A tryptophan on one of the target's loops is the most distinctive residue of this site, part of a hydrophobic patch with charged side chains around its rim. The target is an ester cyclase, or possibly one domain of it, from an unclassified Nocardioides, and the binder is an 84-residue minibinder. All structures and binding changes here are model predictions, not observations.

Target: MSSYDATAVAESIATRLWTKHDRDAIGEIFADDVVYRDVAWDYTLTGHAGVLGYVDKVLGGIPDFTETIEDVLDVRPGTVVARWRYAGTFTSDRITKAFDLPGTSVITVREDGLVSSNVDYYSADAFLAALDWVYPTVESLAGRER

Starting binder: MEEKVKVSKEDKKKLAYLAMLFYFAGFAKNDSARKKAISIIEEIKIDDEELREILRYILDELKNDPNADWDEFYELVLDIMEKV

Predicted structure:
Amino acid sequence: MSSYDATAVAESIATRLWTKHDRDAIGEIFADDVVYRDVAWDYTLTGHAGVLGYVDKVLGGIPDFTETIEDVLDVRPGTVVARWRYAGTFTSDRITKAFDLPGTSVITVREDGLVSSNVDYYSADAFLAALDWVYPTVESLAGRER
Amino acid sequence: MEEKVKVSKEDKKKLAYLAMLFYFAGFAKNDSARKKAISIIEEIKIDDEELREILRYILDELKNDPNADWDEFYELVLDIMEKV
Repeated sequence: MSSYDATAVAESIATRLWTKHDRDAIGEIFADDVVYRDVAWDYTLTGHAGVLGYVDKVLGGIPDFTETIEDVLDVRPGTVVARWRYAGTFTSDRITKAFDLPGTSVITVREDGLVSSNVDYYSADAFLAALDWVYPTVESLAGRER
Repeated sequence: MEEKVKVSKEDKKKLAYLAMLFYFAGFAKNDSARKKAISIIEEIKIDDEELREILRYILDELKNDPNADWDEFYELVLDIMEKV
């Protein structure tokens, strides 16, 4: 049977990985052969190196990224559903826009407590709308002239 | 006066999605994301030869080079978005 607490698993991903940006936690959270899928951008990552590469990419553009758990459903042994919000400021020399948006993960947990699969469901359209995808020729928070 | 190339609202949204797809998915080189990017580019209508040439370059690279630089494509799409 499961040796994990569903809330603790979901909170480890949201807090340790995505909010505190503790990259060393990946090995404590995920199985070596984890499959991490993002439905919004239609890609799948495999293994710790895959997850690390994605975390680095996200944090490179959104250094204040957070994920906050709103609810955790322990649906059956090995399956956790987490409802969350992700927030931060997408920052580049061309755009600076804050967002705070909902999402859901379906998480598969092994009996030893390691996550073997994580699928994130959220709206790419909502993210793009939050960016107000217009090159900032107006007063940008990034401090660009005119 | 700044001249903007006329592009439909739907195609502007496709450009924005494409930029973020290249940004977030490029390191993984996922086949599904590659096929989606190709499909999106083939749907976009731009009535400007210079911008069409940029999209054609990205499209050719996606179809022919499995090691193409998606960060470059992200920047190129942003350049297009500044002109539309």

That tryptophan is the target's W41. The binder lays helix 1 across it and the neighboring F90, F127, L128 and W133. Helix 2 meets the target's D42, and helix 4 reaches its K57 and R94. Each candidate modifies the current lead, initially this starting binder.

With M20L/F24L/Y74V, predicted binding comes out weaker than for the current lead. In helix 1, leucine at 20 loses methionine's contact with target L131, and leucine at 24 keeps target W41 but trades V58 and F127 for Y54. In helix 4, valine at 74 loses a faint touch on target F90. The smaller side chains probably fill the patch less well, though their effects can't be separated.

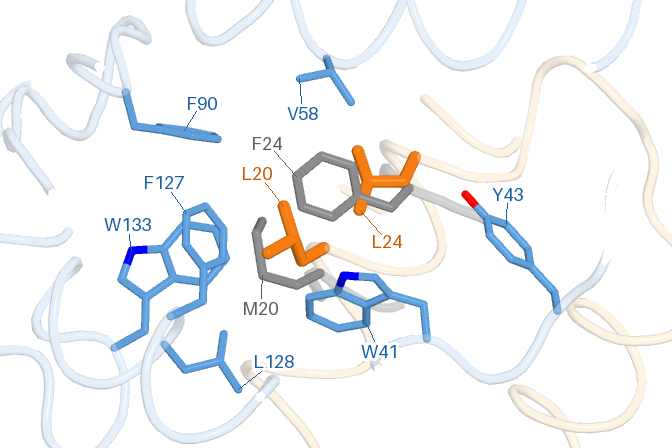
M20L and F24L near target W41, F90 and F127, with old side chains gray, new ones orange and target residues blue. In every panel, a dashed line is a polar contact in that particular model; a bond that most other predictions lack is treated as absent in the text.

Taken on its own, Y23V appears to disfavor binding in the model. This helix 1 tyrosine packs against target K57 and F90 and hydrogen-bonds to the G61 backbone, whereas valine only grazes K57. It seems too short to span that space.

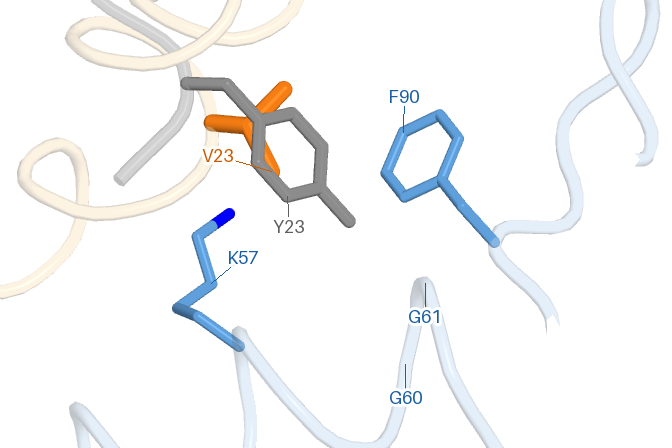
Y23V with target K57, G61 and F90.

The E75I variant's predicted affinity increases, making it the current lead. This helix 4 position gives up a salt bridge to target R94 and packs against D93 instead, while binder K13 and N30 pick up target V134 and T44. Exposed salt bridges often contribute little, but the contacts don't clearly explain the gain.

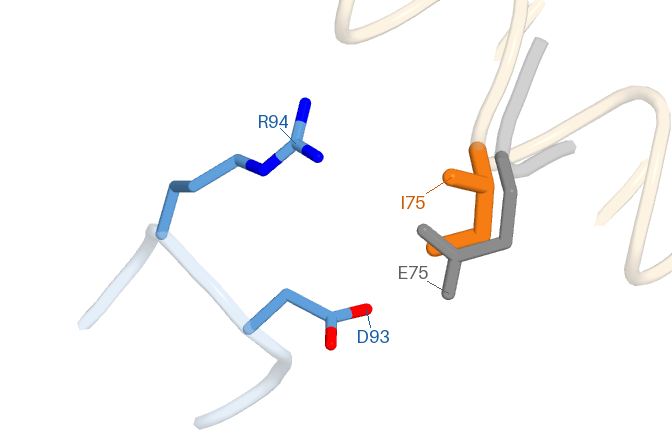
E75I with target D93 and R94.

Relative to the current lead, G26S probably binds the same in the model, so glycine stays. This helix 1 position goes from no steady contact to brushing target K57, while binder A19 loses target W133.

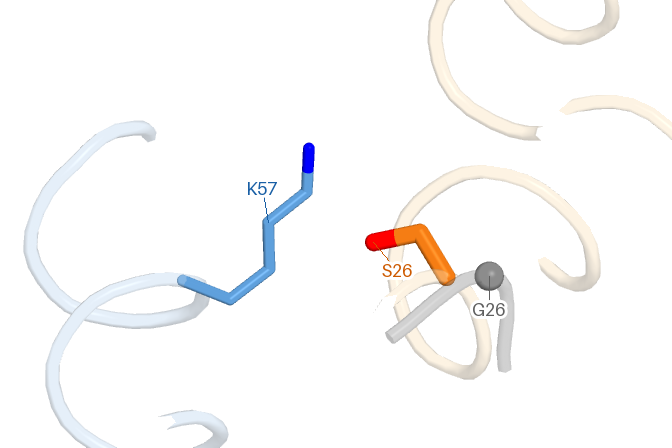
G26S with target K57.

With K36R, computed binding comes out about equal to the current lead, which keeps its lysine. Arginine preserves the salt bridge from helix 2 to target D42, though not the packing, so either cation seems acceptable.

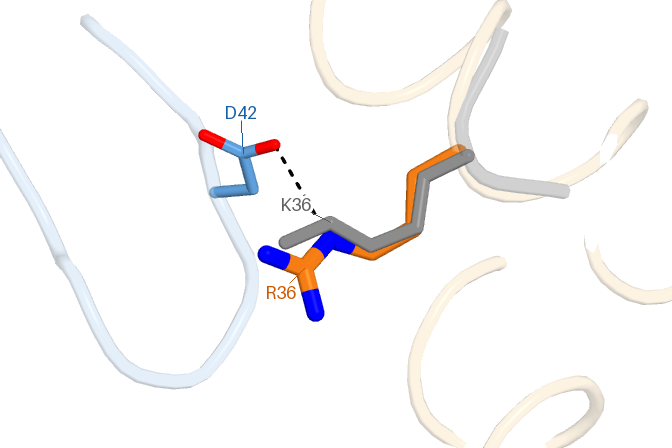
K36R with target D42.

Taken together, L78F/D79R/M81E is predicted to strongly disfavor binding. All lie in helix 4. Phenylalanine at 78 keeps leucine's partners, target R94 and W133. D79R replaces a salt bridge to R94 with a like charge, and M81E swaps packing on W133 for a hydrogen bond. Repulsion and a carboxylate beside a greasy surface are both plausible costs.

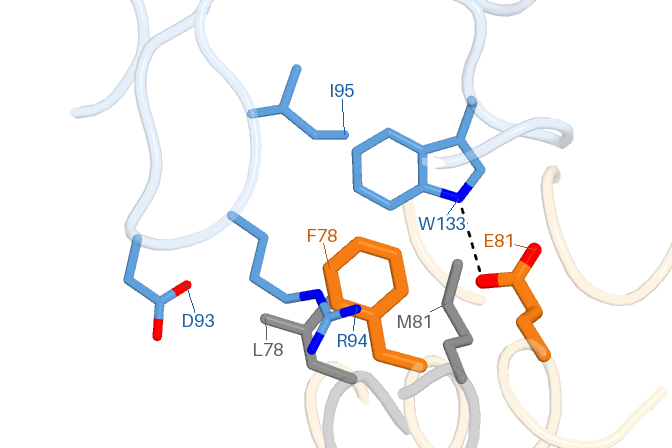
L78F and M81E with target R94, I95 and W133.

The Y23F/F27L/S32V variant's modelled affinity drops sharply. In helix 1, phenylalanine at 23 still packs but cannot hydrogen-bond to target G61, and leucine at 27 leaves target L45, G50, G53 and Y54 for K57. In helix 2, valine at 32 loses serine's hydrogen bond to target D42. Any of these losses could contribute.

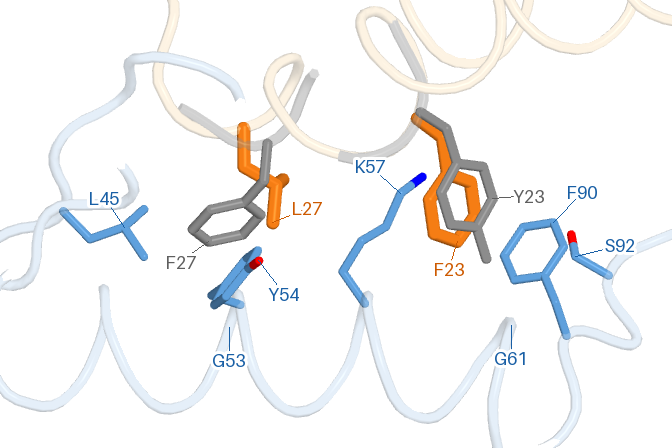
Y23F and F27L with target L45, Y54, K57, G61 and F90.

Relative to the current lead, N30D probably binds better, going by the prediction, and is carried forward. In the loop after helix 1, aspartate keeps asparagine's contacts with target Y43 and the T44 backbone and adds a hydrogen bond to T44 itself. A carboxylate is a good acceptor for a hydroxyl, which may outweigh lost contacts elsewhere, including binder Y17's bond to target A40.

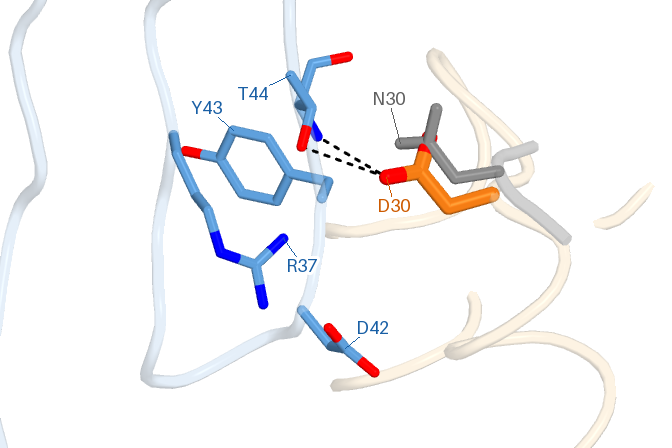
N30D with target Y43 and T44.

With I75E, predicted binding comes out weaker than for the current lead, so isoleucine stays. It only skims target D93 and R94, and glutamate restores the R94 salt bridge. However, binder D30 loses its added bond to target T44, and binder F24 its backbone bond to target Y54, so the cost may be indirect.

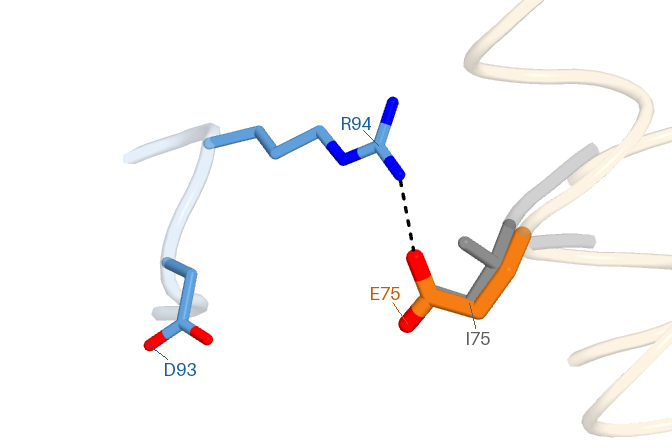
I75E with target D93 and R94.

As a set, K13H/Y23W/A33S appears to favor binding in the model and becomes the current lead. In helix 1, histidine at 13 replaces a salt bridge to target D125 with a hydrogen bond and packs on Y135 instead of V134. Tryptophan at 23 covers target K57, V58, G61, I62 and F90, where tyrosine in the outgoing lead packs only on F90. In helix 2, position 33 goes from slight contact to a backbone-to-backbone bond with target D42. The broad indole is a tempting explanation, but no change is isolated.

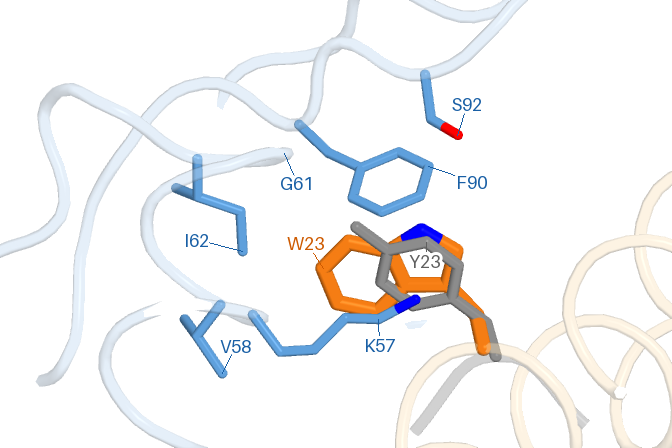
Y23W with target K57, V58, G61, I62 and F90.

The H13I/M20W/S33R variant's computed affinity falls steeply. Isoleucine at 13 loses target D125 and Y135 and meets V134, while arginine at 33 trades the backbone bond to target D42 for packing on Y43. Tryptophan at 20 touches the same residues as methionine, but may crowd the patch. The lost hydrogen bonds could matter just as much.

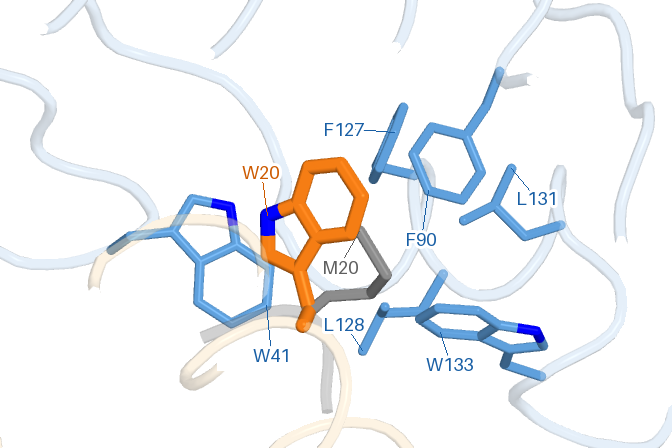
M20W with target W41, F90, F127, L128, L131 and W133.

Relative to the current lead, E82D is expected to bind about the same and isn't kept. The shorter acid at the end of helix 4 loses packing on target R94 but retains the salt bridge, so length seems unimportant.

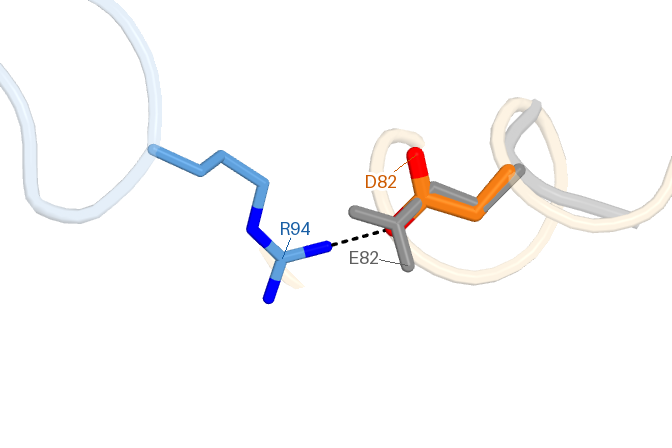
E82D with target R94.

With I75E, now in a background containing H13, W23 and S33, predicted binding comes out about equal to the current lead, and isoleucine remains. Glutamate replaces light contact with a salt bridge and a backbone hydrogen bond to target R94. That extra bond may offset its earlier cost; either way, the preference here depends on context.

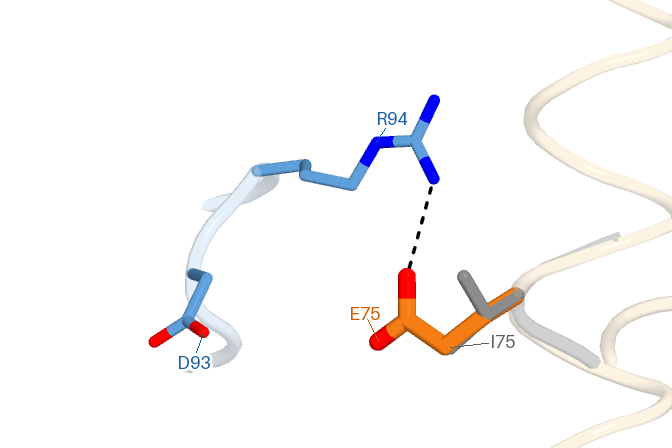
I75E with target D93 and R94.

In combination, H13F/L21I/D30T is predicted to disfavor binding heavily. Phenylalanine at 13 packs on target D125, L128 and V134 but cannot hydrogen-bond to the acid. Isoleucine at 21, in helix 1, loses leucine's contact with target W41, and threonine at 30 loses the bond to the target's T44 backbone. Anchors weaken along the interface, so blame can't be assigned.

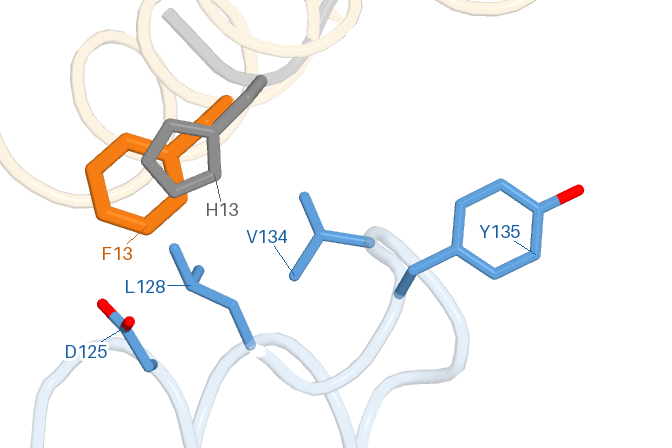
H13F with target D125, L128, V134 and Y135.

The Y74F variant's modelled affinity is maintained, and tyrosine stays. The helix 4 ring still packs on target F90 but loses its packing and hydrogen bond with S92, suggesting that the hydroxyl adds little.

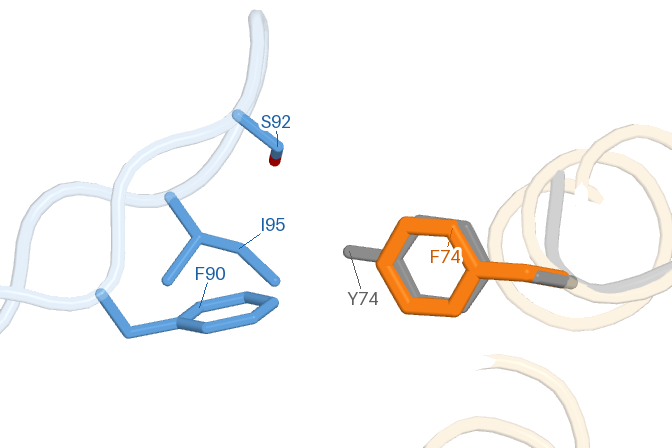
Y74F with target F90 and S92.

Relative to the current lead, K36L probably binds the same in the model and isn't adopted. Leucine packs on target D42 without a salt bridge. Since lysine, arginine and leucine all serve, the charge looks dispensable.

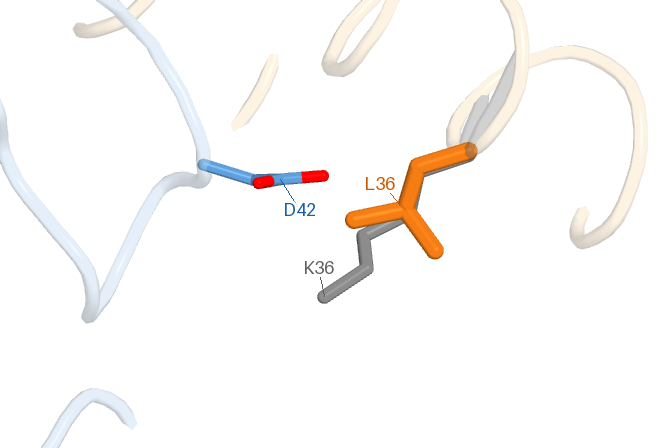
K36L with target D42.

With K9M/A16T/D71I, computed binding comes out weaker than for the current lead. In helix 1, methionine at 9 loses a marginal touch on target Y135 and P136, and threonine at 16 keeps target W133 but loses L128 and Y135. In helix 4, isoleucine at 71 gives up the salt bridge to target K57. A branched residue may fit alanine's spot poorly, though the missing acid could also be responsible.

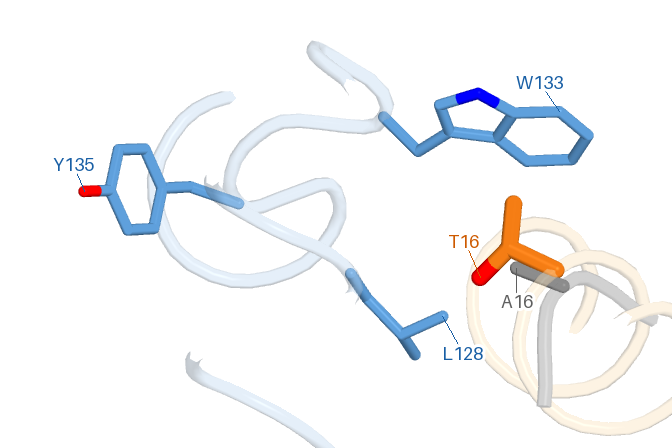
A16T with target L128, W133 and Y135.

Taken together, W23Y/F27P/I75E appears binding-neutral in the model, leaving the current lead in place. Tyrosine at 23 gives up target V58 and I62 but bonds to the G61 backbone, while binder F24 picks up those two residues. Proline at 27 keeps target G53 and Y54, trading L45 and G50 for K57, and glutamate at 75 again pairs with target R94. Repacking may compensate, so neither W23 nor F27 looks indispensable.

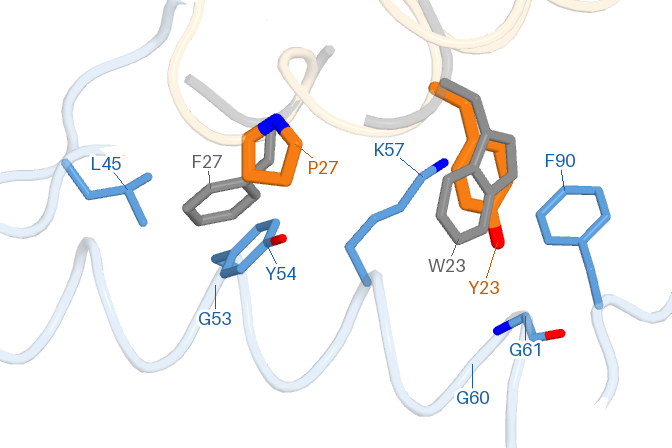
W23Y and F27P with target L45, G53, Y54, K57 and G61.

The K9T variant's predicted affinity is maintained, so lysine stays. Early in helix 1, threonine packs on target Y135, which lysine only grazes along with P136. This peripheral contact apparently adds little.

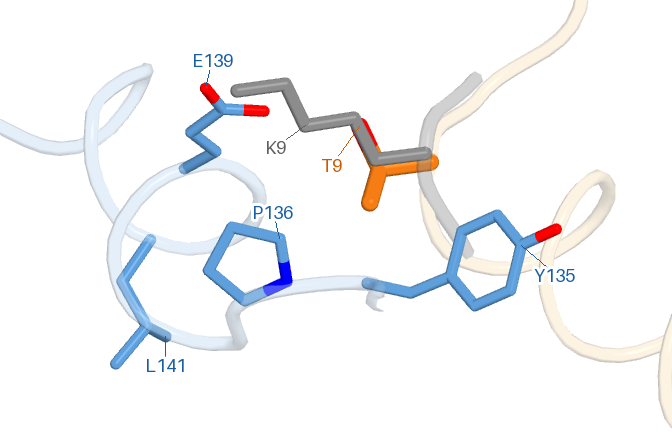
K9T with target Y135 and P136.

The best design overall carries K13H/Y23W/N30D/A33S/E75I. It is predicted to bind far better than the starting binder, and its modelled interface is confident.

Final binder: MEEKVKVSKEDKHKLAYLAMLFWFAGFAKDDSSRKKAISIIEEIKIDDEELREILRYILDELKNDPNADWDEFYILVLDIMEKV

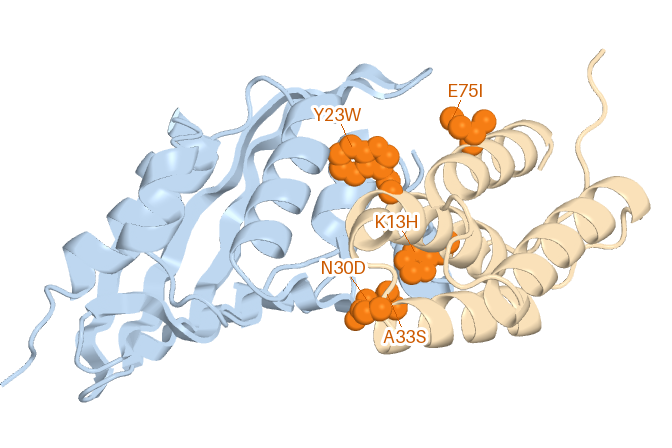
The final complex, with the target pale blue, the binder pale orange and side chains that differ from the start as orange spheres.

So what does this target want? The predictions favor a hydrophobic helix 1 face over its W41, F90, F127, L128 and W133, supplied by the binder's small A16, flexible M20, L21 and aromatic Y17 and F24. Binder position 23 suits a large aromatic, tryptophan or tyrosine, near target K57 and G61. Phenylalanine at 27 covers target Y54, though proline is tolerated in one combination. In helix 4, binder L78 and M81 cover target W133.

Around the rim, the predictions favor aspartate at binder position 30 for target T44. The best design also offers target D125 a hydrogen bond from H13, meets D42 with S32 and S33, and places acids at 71, 79 and 82 opposite target K57 and R94. Isoleucine at 75 is favored or neutral depending on background, while 9, 26 and 36 look permissive.

The clearest thing to avoid is shrinking position 23 to valine. The predictions also disfavor combinations that trim the core, strip rim hydrogen bonds, or put a cation by target R94 and an acid against W133, although those grouped changes leave each residue's share uncertain.